# Substitutions in a minibinder against a Bacillales NAD(P)-binding domain-containing protein

The target, an NAD(P)-binding domain-containing protein from Bacillales: MKITVFGAGGGTGKEFVRQAAEQGHEIKALVRTPSKFPFQQTPNVTMIVGDALQFSAVMEAVSGSDAVVSCLGADGLGKTTVLSEMTGHIIRAMQQNGVKRLGYVASAGIHREIPGLRGKMAAMVLRNVLNDHLRAAELMKESDLEWTIARPMRLMDEPLTGTYRTSMDSVPKDGQKISRADVAHFILSSIDNGTHIRESAGLAY

The starting minibinder, 82 residues long: GFSKEYRARALSKFKKESGLPEKDFQRFAEVFQKMVNIVADPDGTEEDFFKLMDEALAINPEKRAEIVRFLRNYASSPAGVN

Predicted complex (target, then binder):
Amino acid sequence: MKITVFGAGGGTGKEFVRQAAEQGHEIKALVRTPSKFPFQQTPNVTMIVGDALQFSAVMEAVSGSDAVVSCLGADGLGKTTVLSEMTGHIIRAMQQNGVKRLGYVASAGIHREIPGLRGKMAAMVLRNVLNDHLRAAELMKESDLEWTIARPMRLMDEPLTGTYRTSMDSVPKDGQKISRADVAHFILSSIDNGTHIRESAGLAY
Amino acid sequence: GFSKEYRARALSKFKKESGLPEKDFQRFAEVFQKMVNIVADPDGTEEDFFKLMDEALAINPEKRAEIVRFLRNYASSPAGVN
């Protein structure tokens, strides 16, 4: 498939590009910082330098693709609408190009679904970024797109295992963490198999 | 992981890695404990929590990024962080 990846320079985004390219997909990766992107010599990966806050860059990236994946994040703890703004551009560009399949990496906690004191701490510390992911999710739900949302628990830099739990209504019971590689695996396998269409999955080991 | 043991390990690692002067680290640890107490308190308010978080972030302006990273890491919310 031809897959456009946003947030491709991030940890989860790099894992997605690596795994999808190894499967023989054609990848267009929009990156802000080319020096952080290790796939510039990979034949089936095309790097586009740009910013997903700019609609024209998003349009160029989405054009001619079969699916779109967003691994975008936001830094810091302050108020932000960057994720929902970029997602709005992505949805609009997909609609204008007739692209329907969207994989989106959000976070556990966007629905206040993490139980206990851990959940309350996450909700308070991370309120601004979690609320911005929630706004992005609401935009996707209002669209006719075939979206899949991953809501991972704590991300780790550990190898791909292919073995993890999902929970559609909450987070996996007693779940604590998952590798960035396994989050990328969930999105890629969902696209490959046509599964989890218009579903939101909490992910953890 | 919100056990007393986990919190102590996280703070010990932060002390070693942050580069905070000892006085600033001790102040951070005190404010951080108050934040944890607000979360555990049935009468604790978001307003009180956010005031404490602002205080924690202001302890050492040169080390603000390290304090932000600690808080994000401790909250175990991974979204989009590289």

The site centres on a largely hydrophobic helical stretch of the target, including Leu117, Met121, Met124, Val125 and Leu126. Binder helices 2 and 3 rest against it, while helix 4 also reaches the target's Ala74 to Leu77 loop and its Pro152 to Arg154 segment. All structures and binding effects here come from computation, and none has been measured. Each design is made from, and compared with, the best so far, called the parent.

1. K16R+N73E is predicted to bind better and becomes the parent. Binder position 16, in helix 1, has no steady target contact before or after, and position 73, in helix 4, gives up a glancing one with target Arg154. Binder Pro78 now leans on target Arg118, but the contacts do not really explain the gain, and neither substitution can be credited alone.

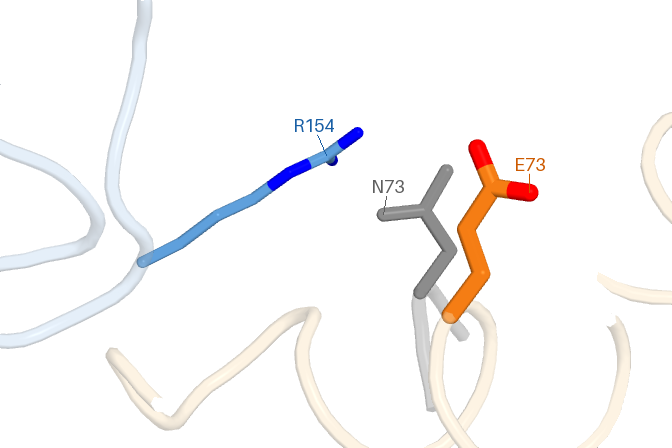
N73E beside target Arg154, with the old side chain gray, the new one orange and target residues blue. Each close-up shows one of several predicted models, with close polar atoms joined by dashes; some don't hold up in repeat predictions, and the text doesn't count them.

2. F2W+E46K ranks lower, and the parent stays. In helix 1, binder Phe2 lies against target Leu117, Arg118 and Met121, whereas tryptophan finds no lasting partner. In helix 3, the charge reversal at position 46 trades a salt bridge to target Arg112 for packing on target Leu126. The binder adopts a different pose, perhaps because both interactions helped to orient it.

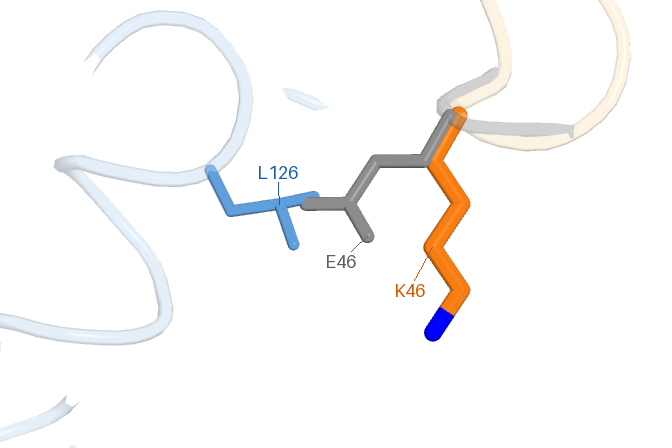
E46K near target Leu126, with the old binder laid onto the new pose.

3. With V39W+V81F, predicted binding is far weaker, and both are dropped. Binder Val39, in helix 2, fits against target Leu117, Lys120 and Met121; tryptophan keeps only Met121. In the binder's tail, Phe81 adds target Ser107, Leu126 and Leu130 to the Val129 that valine touches. A poor fit at 39 may outweigh that extra packing, although the two effects are not separated.

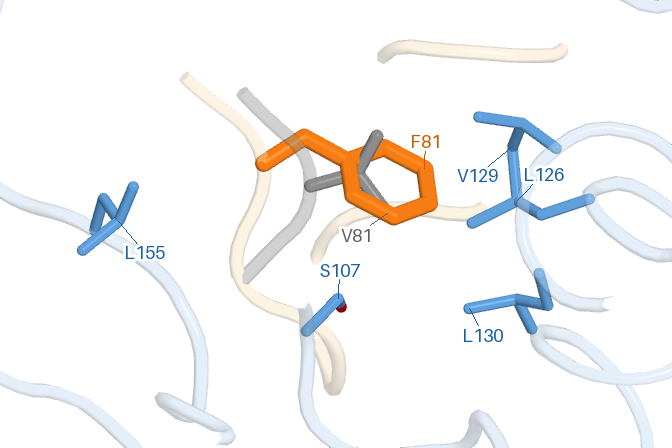
V81F among target Ser107, Leu126, Val129, Leu130 and Leu155.

4. G1Q+V68Y is predicted to destabilize the complex greatly and is discarded. Binder position 1 loses only a faint contact with target Arg118. In helix 4, Val68 covers target Gly76 and Leu77, but tyrosine retains just Leu77. The pose shifts, binder Leu71 leaves target Leu77, and binder Arg72 loses its hydrogen bonds to the backbone of target Ala74 and Gly76. The ring probably keeps the helix from seating against this loop.

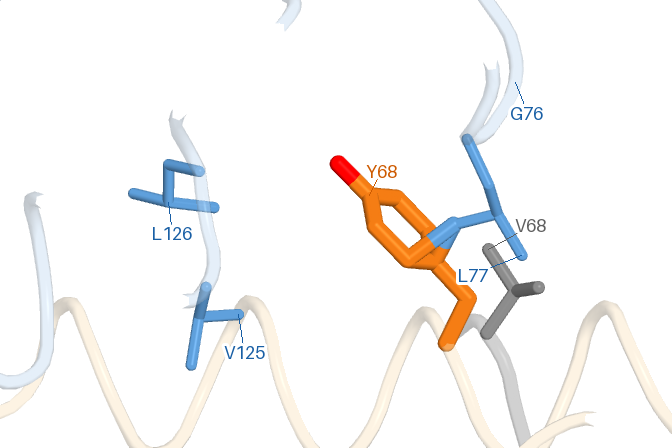
V68Y with target Gly76, Leu77, Val125 and Leu126.

5. G80Y is computed to be unfavorable, so glycine stays. Gly80, in the binder's tail, hydrogen bonds through its backbone to target Ser107 and to the main chain of target Pro152 and Met153. Tyrosine loses these bonds and merely brushes target Arg154, Gln176 and Lys177. Having no side chain likely lets glycine bring the two backbones together.

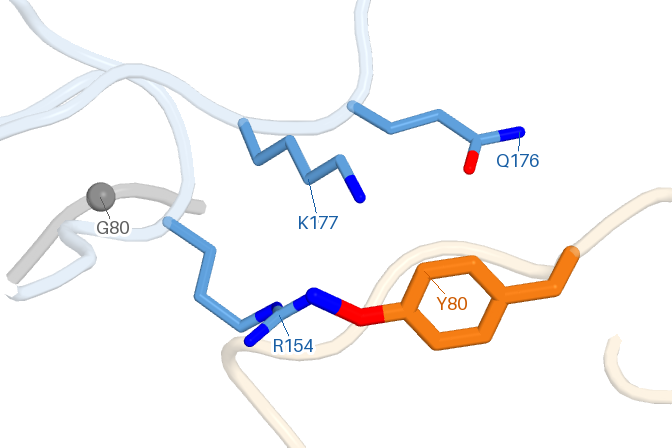
G80Y near target Arg154, Gln176 and Lys177, with the old binder laid onto the new pose.

6. F32V+N82V is predicted to bind worse and is not kept. Shortening binder Phe32, in helix 2, removes its contact with target Met121. The binder's terminal Asn82 sits loosely near target Thr12, Cys71 and their neighbours, where valine makes no steady contact. The pose moves, and binder Phe2 and Pro78 both leave target Arg118. Either substitution could be responsible.

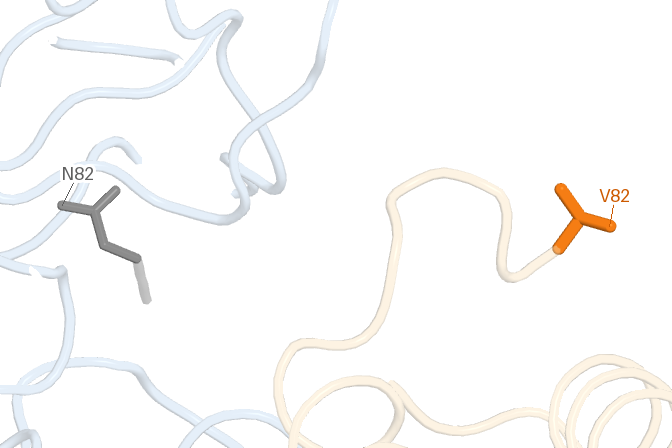
N82V, with the old binder laid onto the new pose and no target residue close enough to draw.

7. For F2Y+A79E, predicted binding is weaker, and the parent stands. Binder Tyr2 only grazes target Arg118, giving up the phenylalanine's packing. In the tail, binder Ala79 lightly touches a mostly nonpolar hollow that includes target Ala108, Ile114, Ala122 and Leu126. Glutamate does not settle there, plausibly because burying a charge is costly. The pose also shifts, loosening binder Arg72 from the target loop.

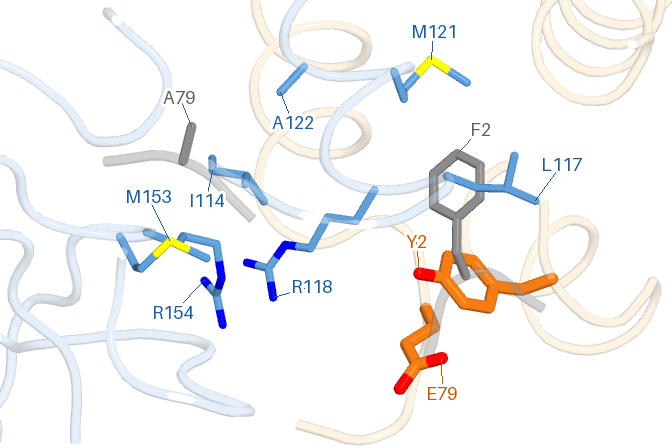
F2Y+A79E with target residues including Ile114, Leu117, Arg118, Met121 and Ala122.

8. F49Y+G80I ranks far lower and is set aside. In the parent, Phe49 of helix 3 lies on target Met121, Met124 and Val125, and Gly80 supplies the tail's backbone hydrogen bonds. The variant cannot be placed reliably, so there are no new contacts to read. A hydroxyl on a hydrophobic patch and a branched side chain in place of glycine are both plausible liabilities.

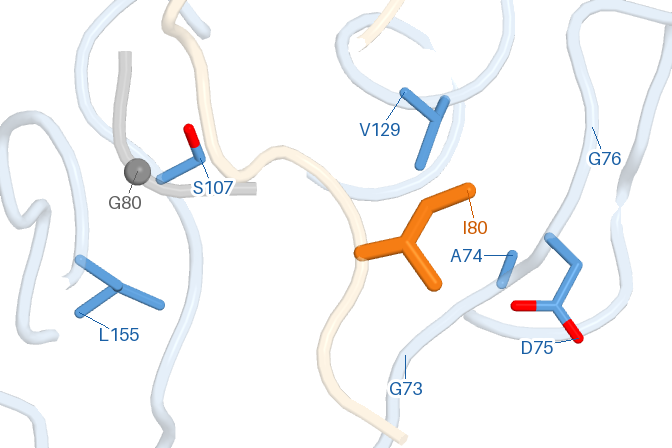
G80I laid onto the earlier design's pose, near target Gly73 to Gly76, Ser107, Val129 and Leu155.

9. N82M is predicted to destabilize the complex, so asparagine remains. Methionine loses the light contacts around target Thr12 and Cy71, while binder Arg72 and Pro78 stop packing against target Gly76 and Arg118, respectively. The end of the tail may prefer a polar side chain, though such faint contacts are thin evidence.

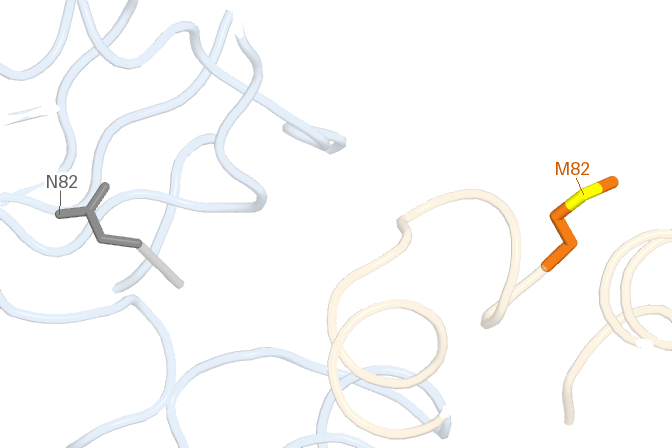
N82M, with the old binder laid onto the new pose and no target residue within drawing distance.

10. F50L+P78S is predicted to stabilize the complex, and both are carried forward. In helix 3, binder Leu50 keeps target Arg127 but releases Met124. At the end of helix 4, proline's packing on target Ile114 and Arg118 gives way to a serine that hydrogen bonds to both the backbone and side chain of Arg118. Binder Ser77 adds a backbone hydrogen bond to that arginine, and binder Asn82 bonds to the backbone of target Cy71. These polar contacts may explain the gain, but neither substitution is tested alone.

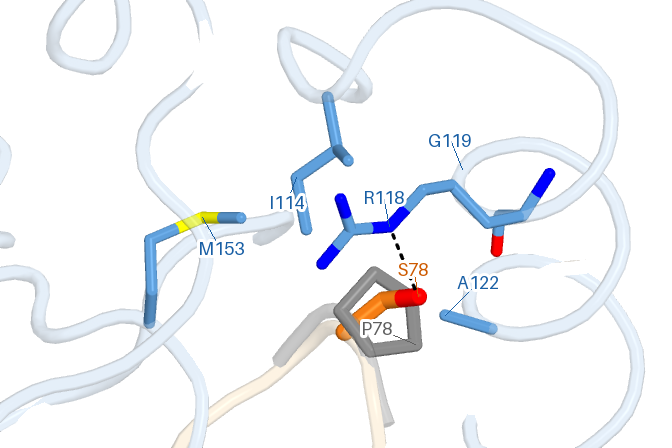
P78S with target Ile114, Arg118, Gly119, Ala122 and Met153.

11. G44E+S77Y leaves predicted binding about the same, and the parent is retained. Binder position 44, in a loop, loses a marginal contact with target Lys120. Tyr77, in helix 4, preserves the backbone hydrogen bond to target Arg118, which needs no particular side chain, and adds packing on target Arg154 without evident net benefit.

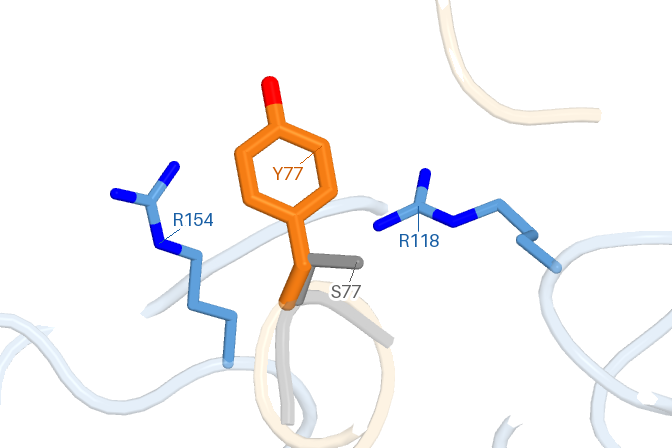
S77Y with target Arg118 and Arg154.

12. V39L+F49Y is computed to be highly unfavorable and is dropped. Binder Leu39 holds target Lys120 and Met121 but loses Leu117, while binder Tyr49 keeps target Met124 but loses Met121 and Val125. Binder Ser77 also loses its bond to target Arg118. Both substitutions are chemically modest, which suggests that this hydrophobic surface demands a close match in shape and polarity.

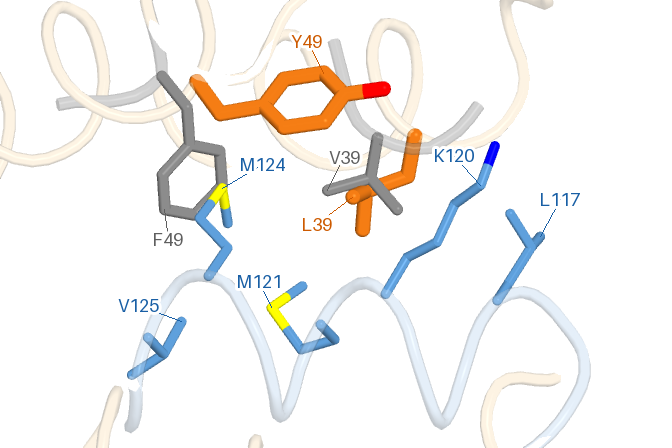
V39L+F49Y against target Leu117, Lys120, Met121, Met124 and Val125.

13. With S78F, predicted binding is stronger, and this becomes the parent. The hydrogen bonds from binder positions 77 and 78 to target Arg118 disappear, and the ring instead lies against target Arg118 and Met121. Binder Ser77 now touches target Arg154, and the backbone of binder Val81 bonds to target Ser107. Covering the long arginine and methionine side chains, with these neighbouring adjustments, appears to be worth more than serine's hydrogen bonds.

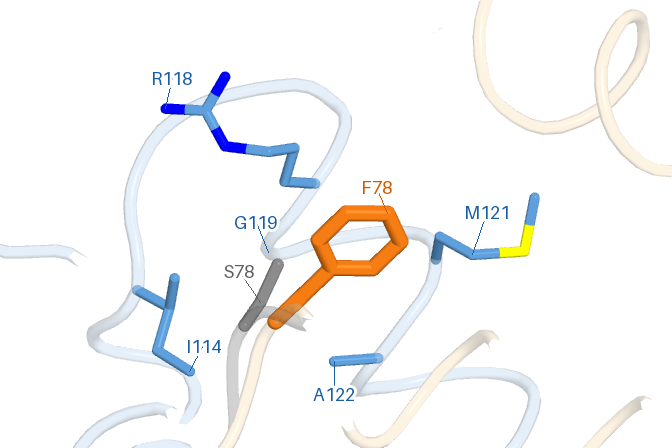
S78F with target Ile114, Arg118, Gly119, Met121 and Ala122.

14. R72W+Y74W is predicted to bind worse, and neither helix 4 substitution is kept. Binder position 74 touches target Met121 with either ring. Binder Trp72 packs against target Asp75, Gly76, Leu126 and Val129, but lacks arginine's hydrogen bonds to the backbone of target Ala74 and Gly76. Binder Val68 also slips off that glycine. The loop's backbone probably suits a flexible hydrogen bond donor better than a bulky ring.

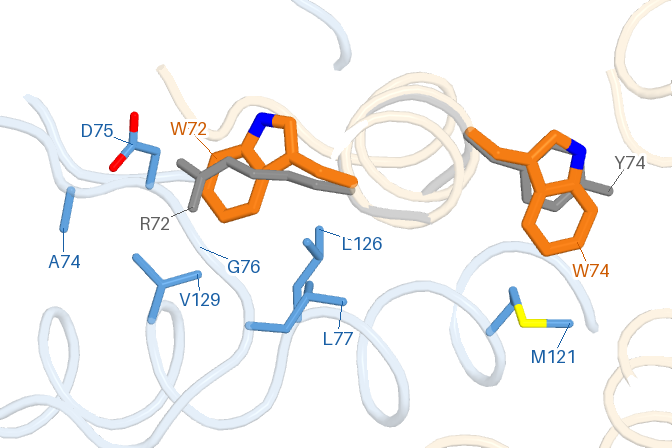
R72W+Y74W with target Ala74 to Leu77, Met121, Leu126 and Val129.

15. N82H ranks about level with the parent, which stays. Binder Asn82 hydrogen bonds to target Thr12 and the backbone of Cy71. Histidine keeps the Cys71 bond, exchanges Thr12 for the backbone of target Leu72, and rests on target Val105 and Leu155. This looks like an even trade between polar side chains.

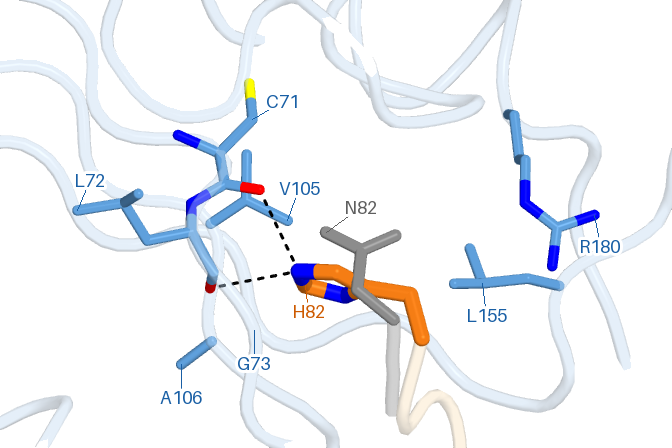
N82H among target residues including Cys71, Leu72, Val105 and Leu155.

16. V81D is computed to be unfavorable, so valine stays in the tail. The backbone hydrogen bond to target Ser107 survives, but the packing on target Leu126 is lost. A carboxylate is presumably a poor partner for this nonpolar surface, and a new salt bridge from binder Glu46 to target Arg127 does not make up the difference.

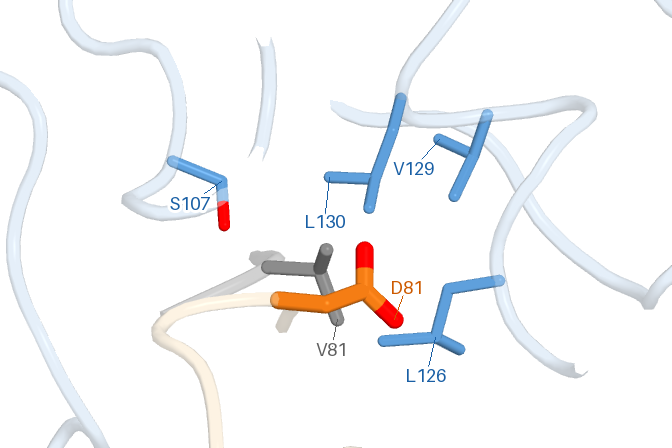
V81D with target Ser107, Leu126, Val129 and Leu130.

17. A79I+G80W is predicted to bind far worse and is discarded. Binder Ile79 packs into the hollow that alanine only skims, against target Ala108, Ile114, Ala122, Leu126 and Leu130. Binder Trp80 keeps its bond to target Ser107 and reaches Leu155, but loses the main-chain pairing with target Pro152. Binder Val81 gains target Val129 while losing its bond to Ser107. Given design 5, replacing glycine is the likelier cause, though isoleucine may contribute.

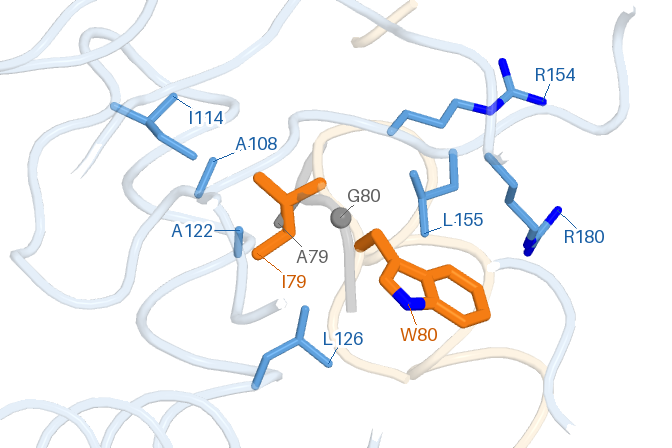
A79I+G80W with target residues including Ala108, Ile114, Ala122, Leu126 and Leu155.

18. Y6G+A79V makes essentially no difference to predicted binding, and the parent stands. Binder helix 1 loses a slight contact with target Arg154, while binder Val79 nestles against target Ala108, Ile114 and Ala122. Binder Gly80 gains a main-chain bond to target Met153, but binder Phe78 leaves target Met121 and binder Val81 loses its bond to target Ser107. The gains and losses may simply cancel.

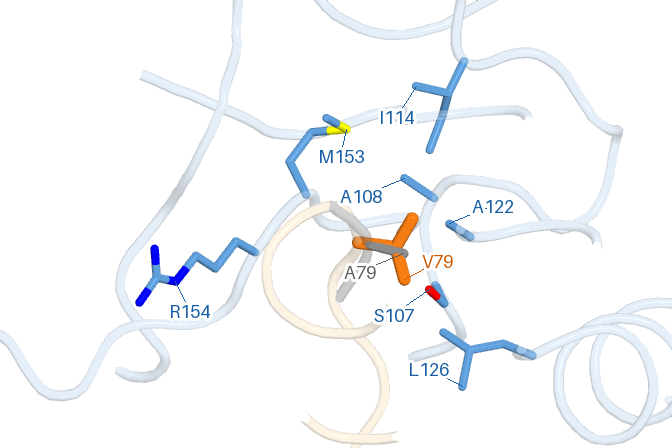
A79V with target residues including Ser107, Ala108, Ile114 and Ala122.

The best overall is design 13: GFSKEYRARALSKFKRESGLPEKDFQRFAEVFQKMVNIVADPDGTEEDFLKLMDEALAINPEKRAEIVRFLREYASSFAGVN

It carries K16R+F50L+N73E+P78F relative to the start, is predicted to bind far better, and has a confidently modelled interface.

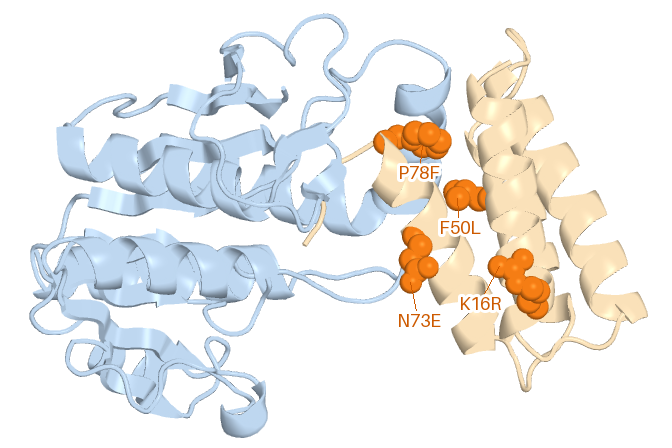
The whole final complex, with the target pale blue, the binder pale orange and the side chains that differ from the start as orange spheres.

The predictions favor closely fitted hydrophobic side chains over the target's helical patch: binder Val39 on target Leu117, Lys120 and Met121, binder Phe49 on target Met121, Met124 and Val125, and a phenylalanine at binder position 78 across target Arg118 and Met121. Binder Leu50, Tyr74 and Ala75 complete this surface. At the target's Ala74 to Leu77 loop, they favor aliphatic packing from binder Val68 and Leu71, with binder Arg72 donating hydrogen bonds to the backbone.

In the binder's tail, the predictions favor a small nonpolar residue at 79, glycine at 80 for backbone pairing, a compact hydrophobic residue at 81, and a hydrogen bonding side chain such as asparagine or histidine at 82. Single substitutions argue against tyrosine at 80, aspartate at 81 and methionine at 82. Paired ones warn, less specifically, against extra bulk at 39 or 68, a hydroxyl at 49, a charge at 79 and replacing Phe2 or Arg72. Larger side chains are not favored simply for touching more of the target, particularly when they cost the backbone hydrogen bonds that hold the target loop and the binder's tail.